Q: An arginine stands out on one strand of the target, bacterial large ribosomal subunit protein uL23, its positive charge right beside a hydrophobic patch. How does the starting minibinder meet it?

Target: MKNAHDIIRRPLVTEKSMGLAERQVYTFEVAGDANKIEIAKAVETVFPGVKVVKVNTMWVPAKRKRFGRHVGYTSKWKKAMVTLTEDSQQLDFFGQA

Starting binder: HELSPLEISIRMLRRWIRDAQKRIAEIERMLANAEEEGYSEEFVAELRREYREKMAELAFSEYNLARYEARLAAQQ

Co-folded model of the target and the binder:
Amino acid sequence: MKNAHDIIRRPLVTEKSMGLAERQVYTFEVAGDANKIEIAKAVETVFPGVKVVKVNTMWVPAKRKRFGRHVGYTSKWKKAMVTLTEDSQQLDFFGQA
Amino acid sequence: HELSPLEISIRMLRRWIRDAQKRIAEIERMLANAEEEGYSEEFVAELRREYREKMAELAFSEYNLARYEARLAAQQ
Repeated sequence: MKNAHDIIRRPLVTEKSMGLAERQVYTFEVAGDANKIEIAKAVETVFPGVKVVKVNTMWVPAKRKRFGRHVGYTSKWKKAMVTLTEDSQQLDFFGQA
Repeated sequence: HELSPLEISIRMLRRWIRDAQKRIAEIERMLANAEEEGYSEEFVAELRREYREKMAELAFSEYNLARYEARLAAQQ
């Protein structure tokens, strides 16, 4: 079993994800080989005070990038949207515990 | 000796803060050099969007770090 810090790589905070956070849905980049059960356990490990209701995952595809005279590619990566119970600790700036 | 749940959280959040700060500094350098490097208007707009997102990720991580650090200190 992978460690929680190997599974949950970073939080994603965008205008869209901030709107979801009002409903206790938080978005993360996760390890590509992590399944929903592993992600749920990892989130509960990283954030004492929360319980996970469900996890939805999707792949974000690789993109060709051009900057100046250079061309590169982003790697595809896995996004997880994690729904917490209503009585879980709020994780965003606008929540109060 | 094993880390407690709070220590695991604090360690992770500190890593996320460091990574976000590193990327923010990189974007700041890229934006400062954009004219010299010949970046397109589209690419500059993308860098500015990423900058705002990284600032928000940093704020998320700092908020939670402060709360878990306070909780750990209260256990002394």

A: That is target Arg10, which forms a salt bridge with Glu57 on the binder's second helix. Binder Phe60, on the same helix, and Trp16, on the first, cover the patch around target Pro11 and Phe47. Every structure and outcome here is a computed prediction, with no laboratory measurement behind it. Each trial makes substitutions in the baseline, the best binder so far.

Q: What do S9G, I17V, F60M and R71L do together?

A: They give a predicted loss. Binder Met60 meets only target Phe93, whereas the ring spanned a patch including Pro11, Val13 and Leu91. Binder positions 9 and 71 lose their hydrogen bonds, and 17 has no steady contact either way. No single cause is isolated.

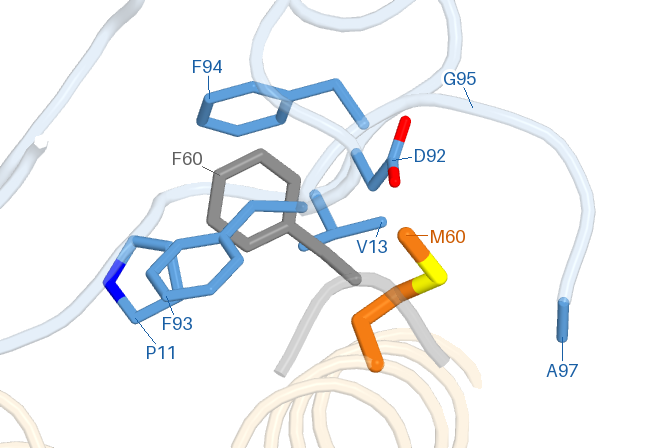
F60M, with the old side chain gray, the new one orange, and target residues including Pro11, Val13 and Phe93 blue. Here and below, any dashes link polar atoms that lie close in one sampled model; the description keeps to bonds found in a majority of the models.

Q: What about M12I?

A: It outperforms the start in silico and becomes the baseline. Like methionine, Ile12 on the binder's first helix rests against target His5 and Val46, while new contacts appear elsewhere with target Val46, Phe47 and Pro48. The stiffer, branched side chain may seat the helix more snugly.

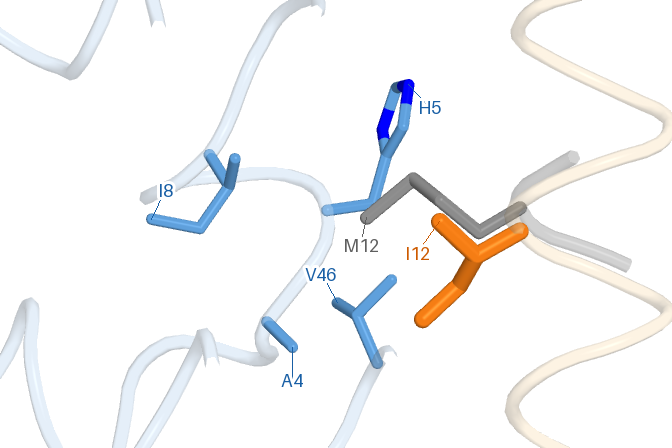
M12I beside target Ala4, His5, Ile8 and Val46.

Q: And E37Y, F43Y and E57K?

A: The predicted loss is large, and the model cannot place the binder confidently. Lysine replaces the acid paired with target Arg10, so repulsion is plausible, although the substitutions near target Phe67 and Gly68 may contribute.

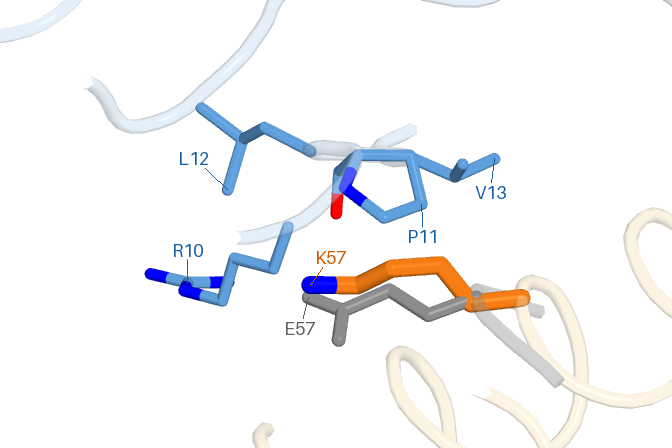
E57K, laid onto the earlier design's pose, with target Arg10, Pro11, Leu12 and Val13.

Q: How does R67K fare?

A: It is about level in silico, so arginine stays. Binder Lys67 keeps the hydrogen bond to the backbone of target Gln90, and giving up the packing against Gln89 appears to cost little.

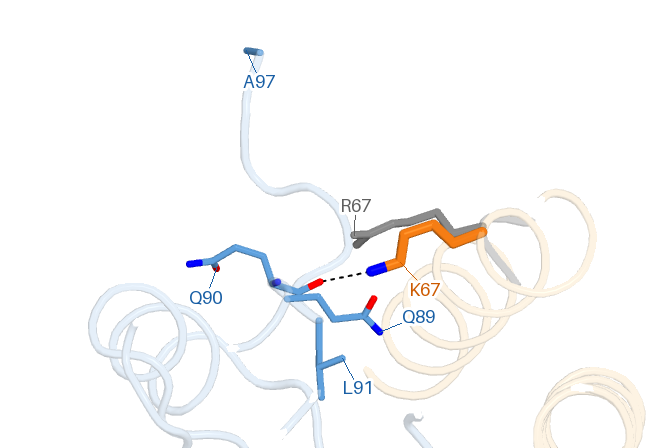
R67K near target Gln89, Gln90 and Leu91.

Q: What comes of W16F, F43E and E53N?

A: A predicted gain, and all three carry forward. Binder Phe16 still covers target Ile8 through Pro11 and Val46, though it loses tryptophan's hydrogen bond and its reach to Phe28 and Phe47. Binder Glu43 stays against target Arg66 and Phe67 and adds a hydrogen bond to the Gly68 backbone, which a phenyl ring cannot offer. Binder Asn53 keeps the contact with target Thr14. The credit belongs to the group.

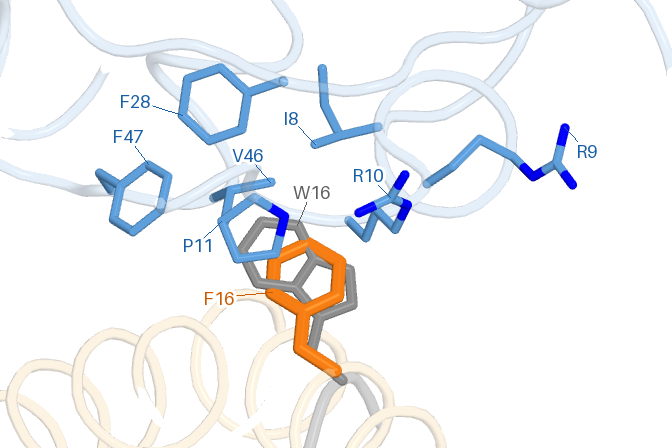
W16F among target Ile8, Arg9, Arg10, Pro11 and Val46.

Q: What does L13H do?

A: The prediction is essentially unchanged, and leucine stays. Binder His13 touches target Val46 as well as Phe47, but binder Leu6 and Tyr68 each lose an interaction with target Pro48, perhaps offsetting that.

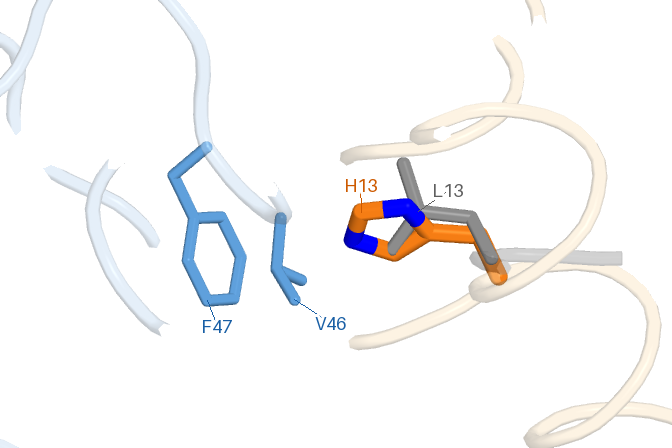
L13H beside target Val46 and Phe47.

Q: How about M30F, E46Q and Y68H?

A: That variant is less likely to bind, by the model. Neutral Gln46 in the binder loses the salt bridge to target Lys65, although binder Glu50 picks one up. Binder His68 keeps target Phe47 but loses tyrosine's hydrogen bonds to Pro48 and Gln89, probably for lack of reach. Binder Phe30 only grazes target Phe67, where methionine made firm contact.

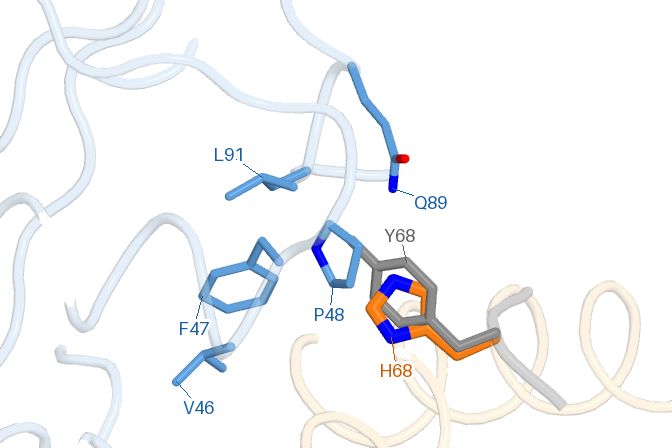
Y68H near target Phe47, Pro48 and Gln89.

Q: And E2P, R11S, L13H and K54R?

A: This set outperforms the baseline in silico and replaces it. Binder His13 now hydrogen-bonds to the backbone of target Val46. Binder Arg54 lies against target Arg10 despite their like charges, as flat guanidinium groups can, and binder Glu57 gains a hydrogen bond to the backbone of target Val13. Binder Pro2 and Ser11 make little or no contact. Since L13H alone is neutral, the gain seems to need at least one of its companions.

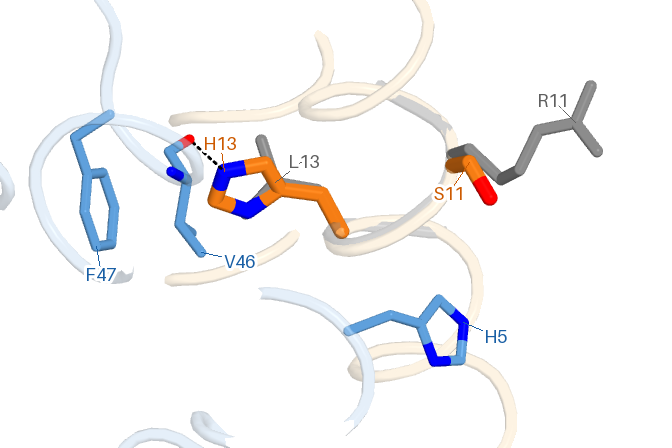
L13H and R11S with target His5, Val46 and Phe47.

Q: What happens with E46D, E57R and R67L?

A: They underperform by a wide margin in silico. Binder Arg57 puts a positive charge where target Arg10 had a negative partner. The shorter Asp46 of the binder loses target Lys65, and binder Leu67 has no side-chain donor for target Gln90. A new salt bridge from binder Glu37 to target Arg69 evidently does not compensate.

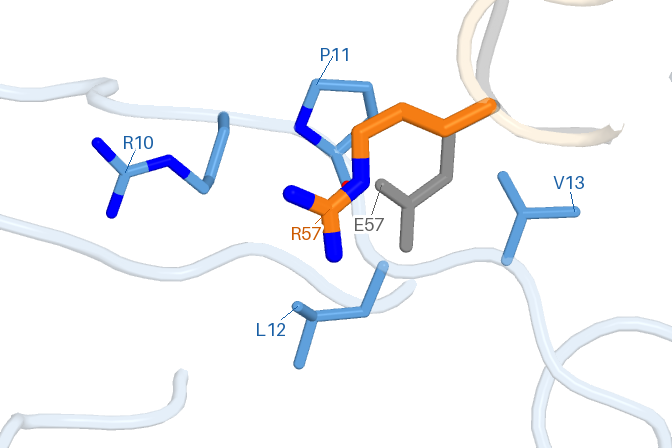
E57R beside target Arg10, Pro11, Leu12 and Val13.

Q: What about E57Y alone?

A: It brings a large predicted loss. Binder Tyr57 lies against target Arg10, Pro11 and Val13, but the salt bridge and backbone hydrogen bond are gone, and binder His13, Phe16 and Arg54 each lose an interaction. This trial isolates position 57 and suggests that packing cannot replace glutamate's polar contacts.

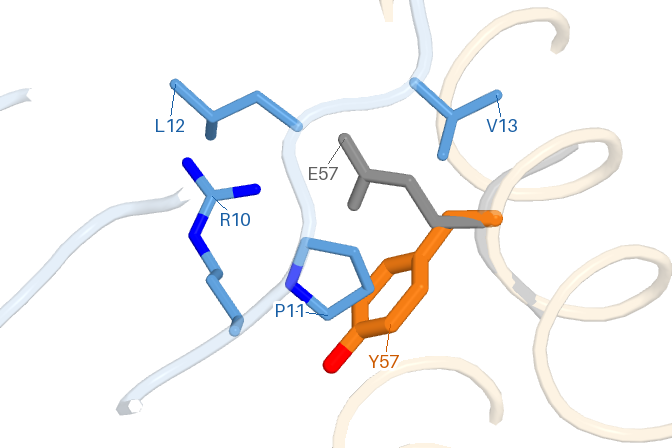
E57Y with target Arg10, Pro11, Leu12 and Val13.

Q: How do H13D, R15Y, R54Y and Y63Q fare?

A: By the model, binding becomes far less likely, with no reliable placement. In the baseline these positions touch target Val46, His5, Arg10 and the stretch around Phe93, respectively. Disturbing so much of the site may be the cause, but there are no new contacts to interpret.

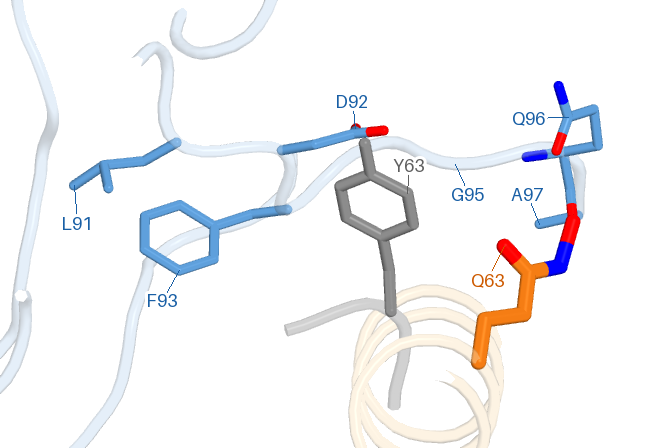
Y63Q near target Leu91, Asp92, Phe93 and Gln96.

Q: And S9W, E37W and N53Q?

A: A large predicted loss, leaving the binder's position uncertain. Its small Ser9 sits close to target Val46 and Pro48, where tryptophan may not fit. Binder Glu37's hydrogen bond to target His70 and binder Asn53's contact with target Thr14 are also at stake.

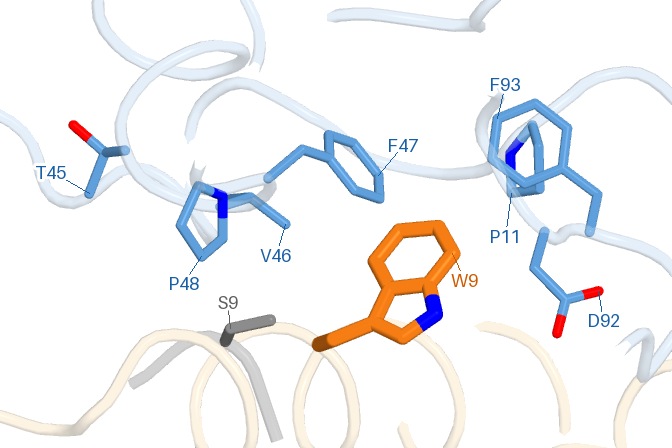
S9W near target Thr45, Val46, Phe47 and Pro48.

Q: What do R15E, E57D, F60Y and R71K give?

A: They underperform heavily in silico, and no dependable complex emerges. R15E reverses the charge of a residue that donates hydrogen bonds to the target backbone at His5, Ile8 and Arg9. The others look conservative, but binder Asp57 may fall short of target Arg10, while F60Y adds a hydroxyl at a hydrophobic patch and R71K removes a forked hydrogen-bond donor. Their effects cannot be separated.

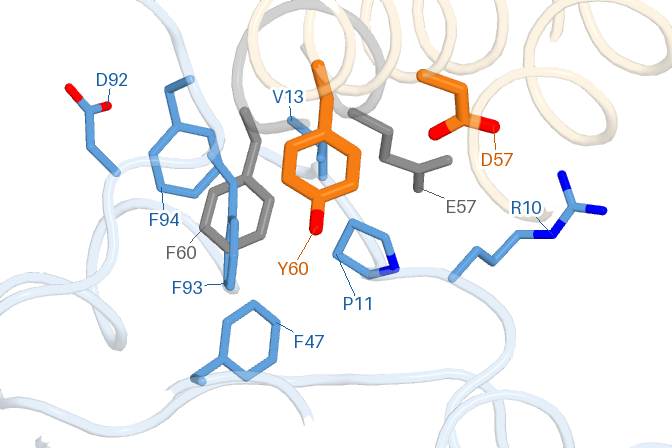
F60Y and E57D with target Arg10, Pro11, Val13 and Phe47.

Q: What does H13A do?

A: The result is a predicted loss. Binder Ala13 gives up the packing against target Val46 and Phe47 and the backbone hydrogen bond, while binder Asn64, Tyr68 and Arg71 each lose an interaction. A side chain that reaches Phe47, as leucine and histidine do, may help seat both helices.

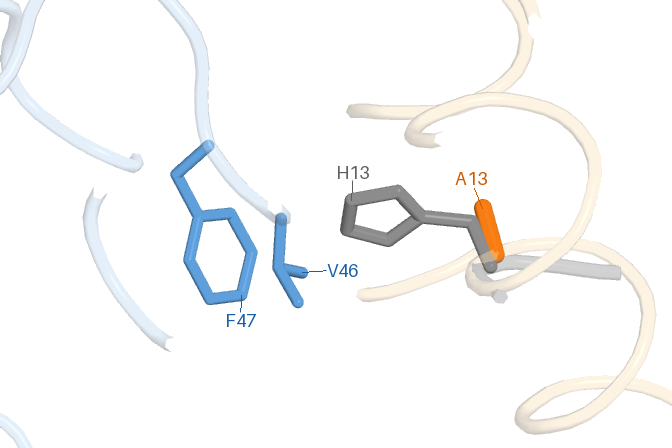
H13A beside target Val46 and Phe47.

Q: How about E37A, E43D and Y68R?

A: The model makes this variant much less likely to bind. Binder Ala37 loses the hydrogen bond to target His70, and the binder's shorter Asp43 loses the one to target Gly68. Binder Arg68 merely brushes target Phe47 and Pro48, which tyrosine's ring covered. Loosening both ends of the interface may explain the size of the drop.

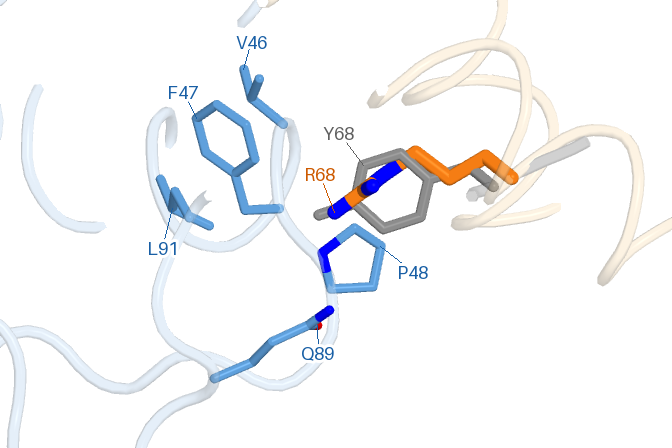
Y68R near target Val46, Phe47, Pro48 and Gln89.

Q: And E37R, R54I, Y63R and R67I?

A: They underperform in silico. Binder Arg63 gains a salt bridge with target Asp92 and backbone hydrogen bonds, but gives up tyrosine's packing against Leu91 and Phe93. The other substitutions lose hydrogen bonds to target His70 and Gln90 and most contact with Arg10, which may outweigh the new pairing.

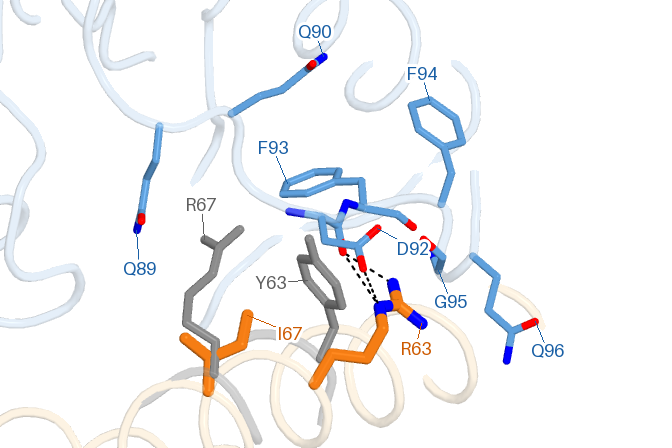
Y63R and R67I with target Gln89, Gln90, Asp92 and Phe93.

Q: What follows from F16N, E43F, R67Y and R71H?

A: A large predicted loss, with no trustworthy arrangement of the chains. Small, polar Asn16 in the binder probably cannot cover target Ile8, Pro11 and Val46 as a ring does. The other substitutions replace hydrogen-bonding partners of target Gly68, Gln90, Pro48 and Gln89, so the blame may be shared.

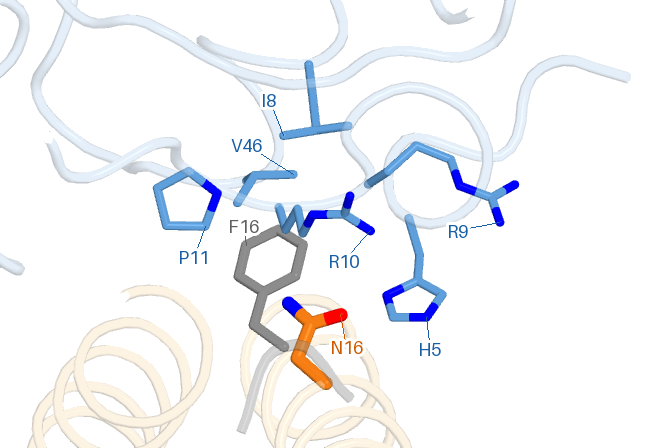
F16N among target Ile8, Arg9, Arg10, Pro11 and Val46.

Q: What about Y39H, F60Y and R67K?

A: Binding is less likely, by the model. Binder Tyr60 keeps target Pro11 and Val13 but trades Phe47 and Leu91 for Phe93, perhaps to accommodate its hydroxyl. His39 in the binder's loop loses target Gly68, and this time binder Lys67 makes no hydrogen bond to target Gln90.

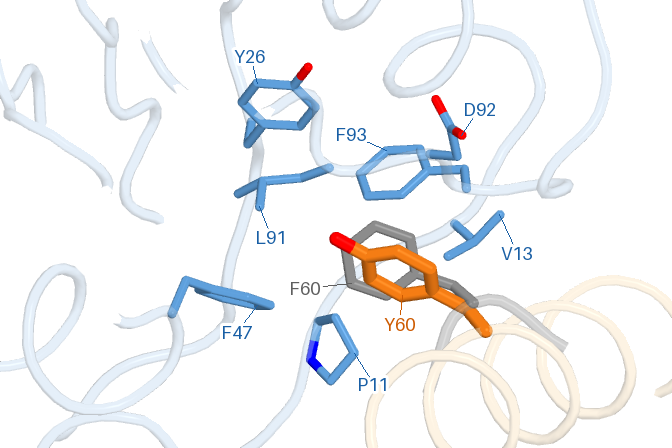
F60Y among target Pro11, Val13, Phe47, Leu91 and Phe93.

Q: And R15S?

A: It roughly ties in silico, so arginine stays. Binder Ser15 keeps a hydrogen bond to target His5 but loses those to the target backbone, while binder Phe16 gains contact with His5. Those backbone bonds seem more dispensable than they look.

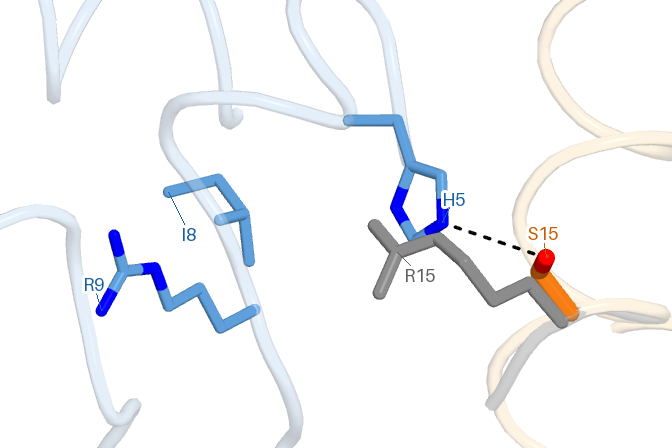
R15S beside target His5, Ile8 and Arg9.

Q: Which design comes out best overall?

A: The one carrying M12I, then W16F, F43E and E53N, then E2P, R11S, L13H and K54R. It far outperforms the start in silico, and its interface is predicted with confidence.

Its sequence: HPLSPLEISISIHRRFIRDAQKRIAEIERMLANAEEEGYSEEEVAELRREYRNRMAELAFSEYNLARYEARLAAQQ

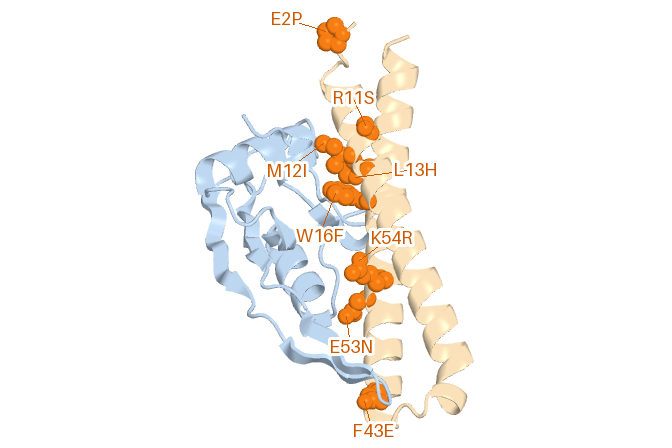
The whole final complex, with the target pale blue, the binder pale orange and side chains that differ from the start as orange spheres.

Q: What does this target want from a binder?

A: The predictions most clearly favor glutamate at binder position 57, paired with target Arg10. Single substitutions also support isoleucine at 12 and histidine over alanine at 13, both near target Val46. Serine at 15 and lysine at 67 are each tolerated alone.

Evidence from grouped substitutions is less certain. It favors phenylalanine at binder positions 16 and 60 over the hydrophobic patch, with tyrosine at 63 and 68 alongside. Around that core, it favors a small serine at 9, arginine at 71, and glutamates at 37, 43 and 46 to reach the target stretch from Lys65 to His70.

The predictions argue against a positive or aromatic residue at binder position 57 and, more tentatively, against bulk at 9, shortened acids, or polar replacements for the central rings.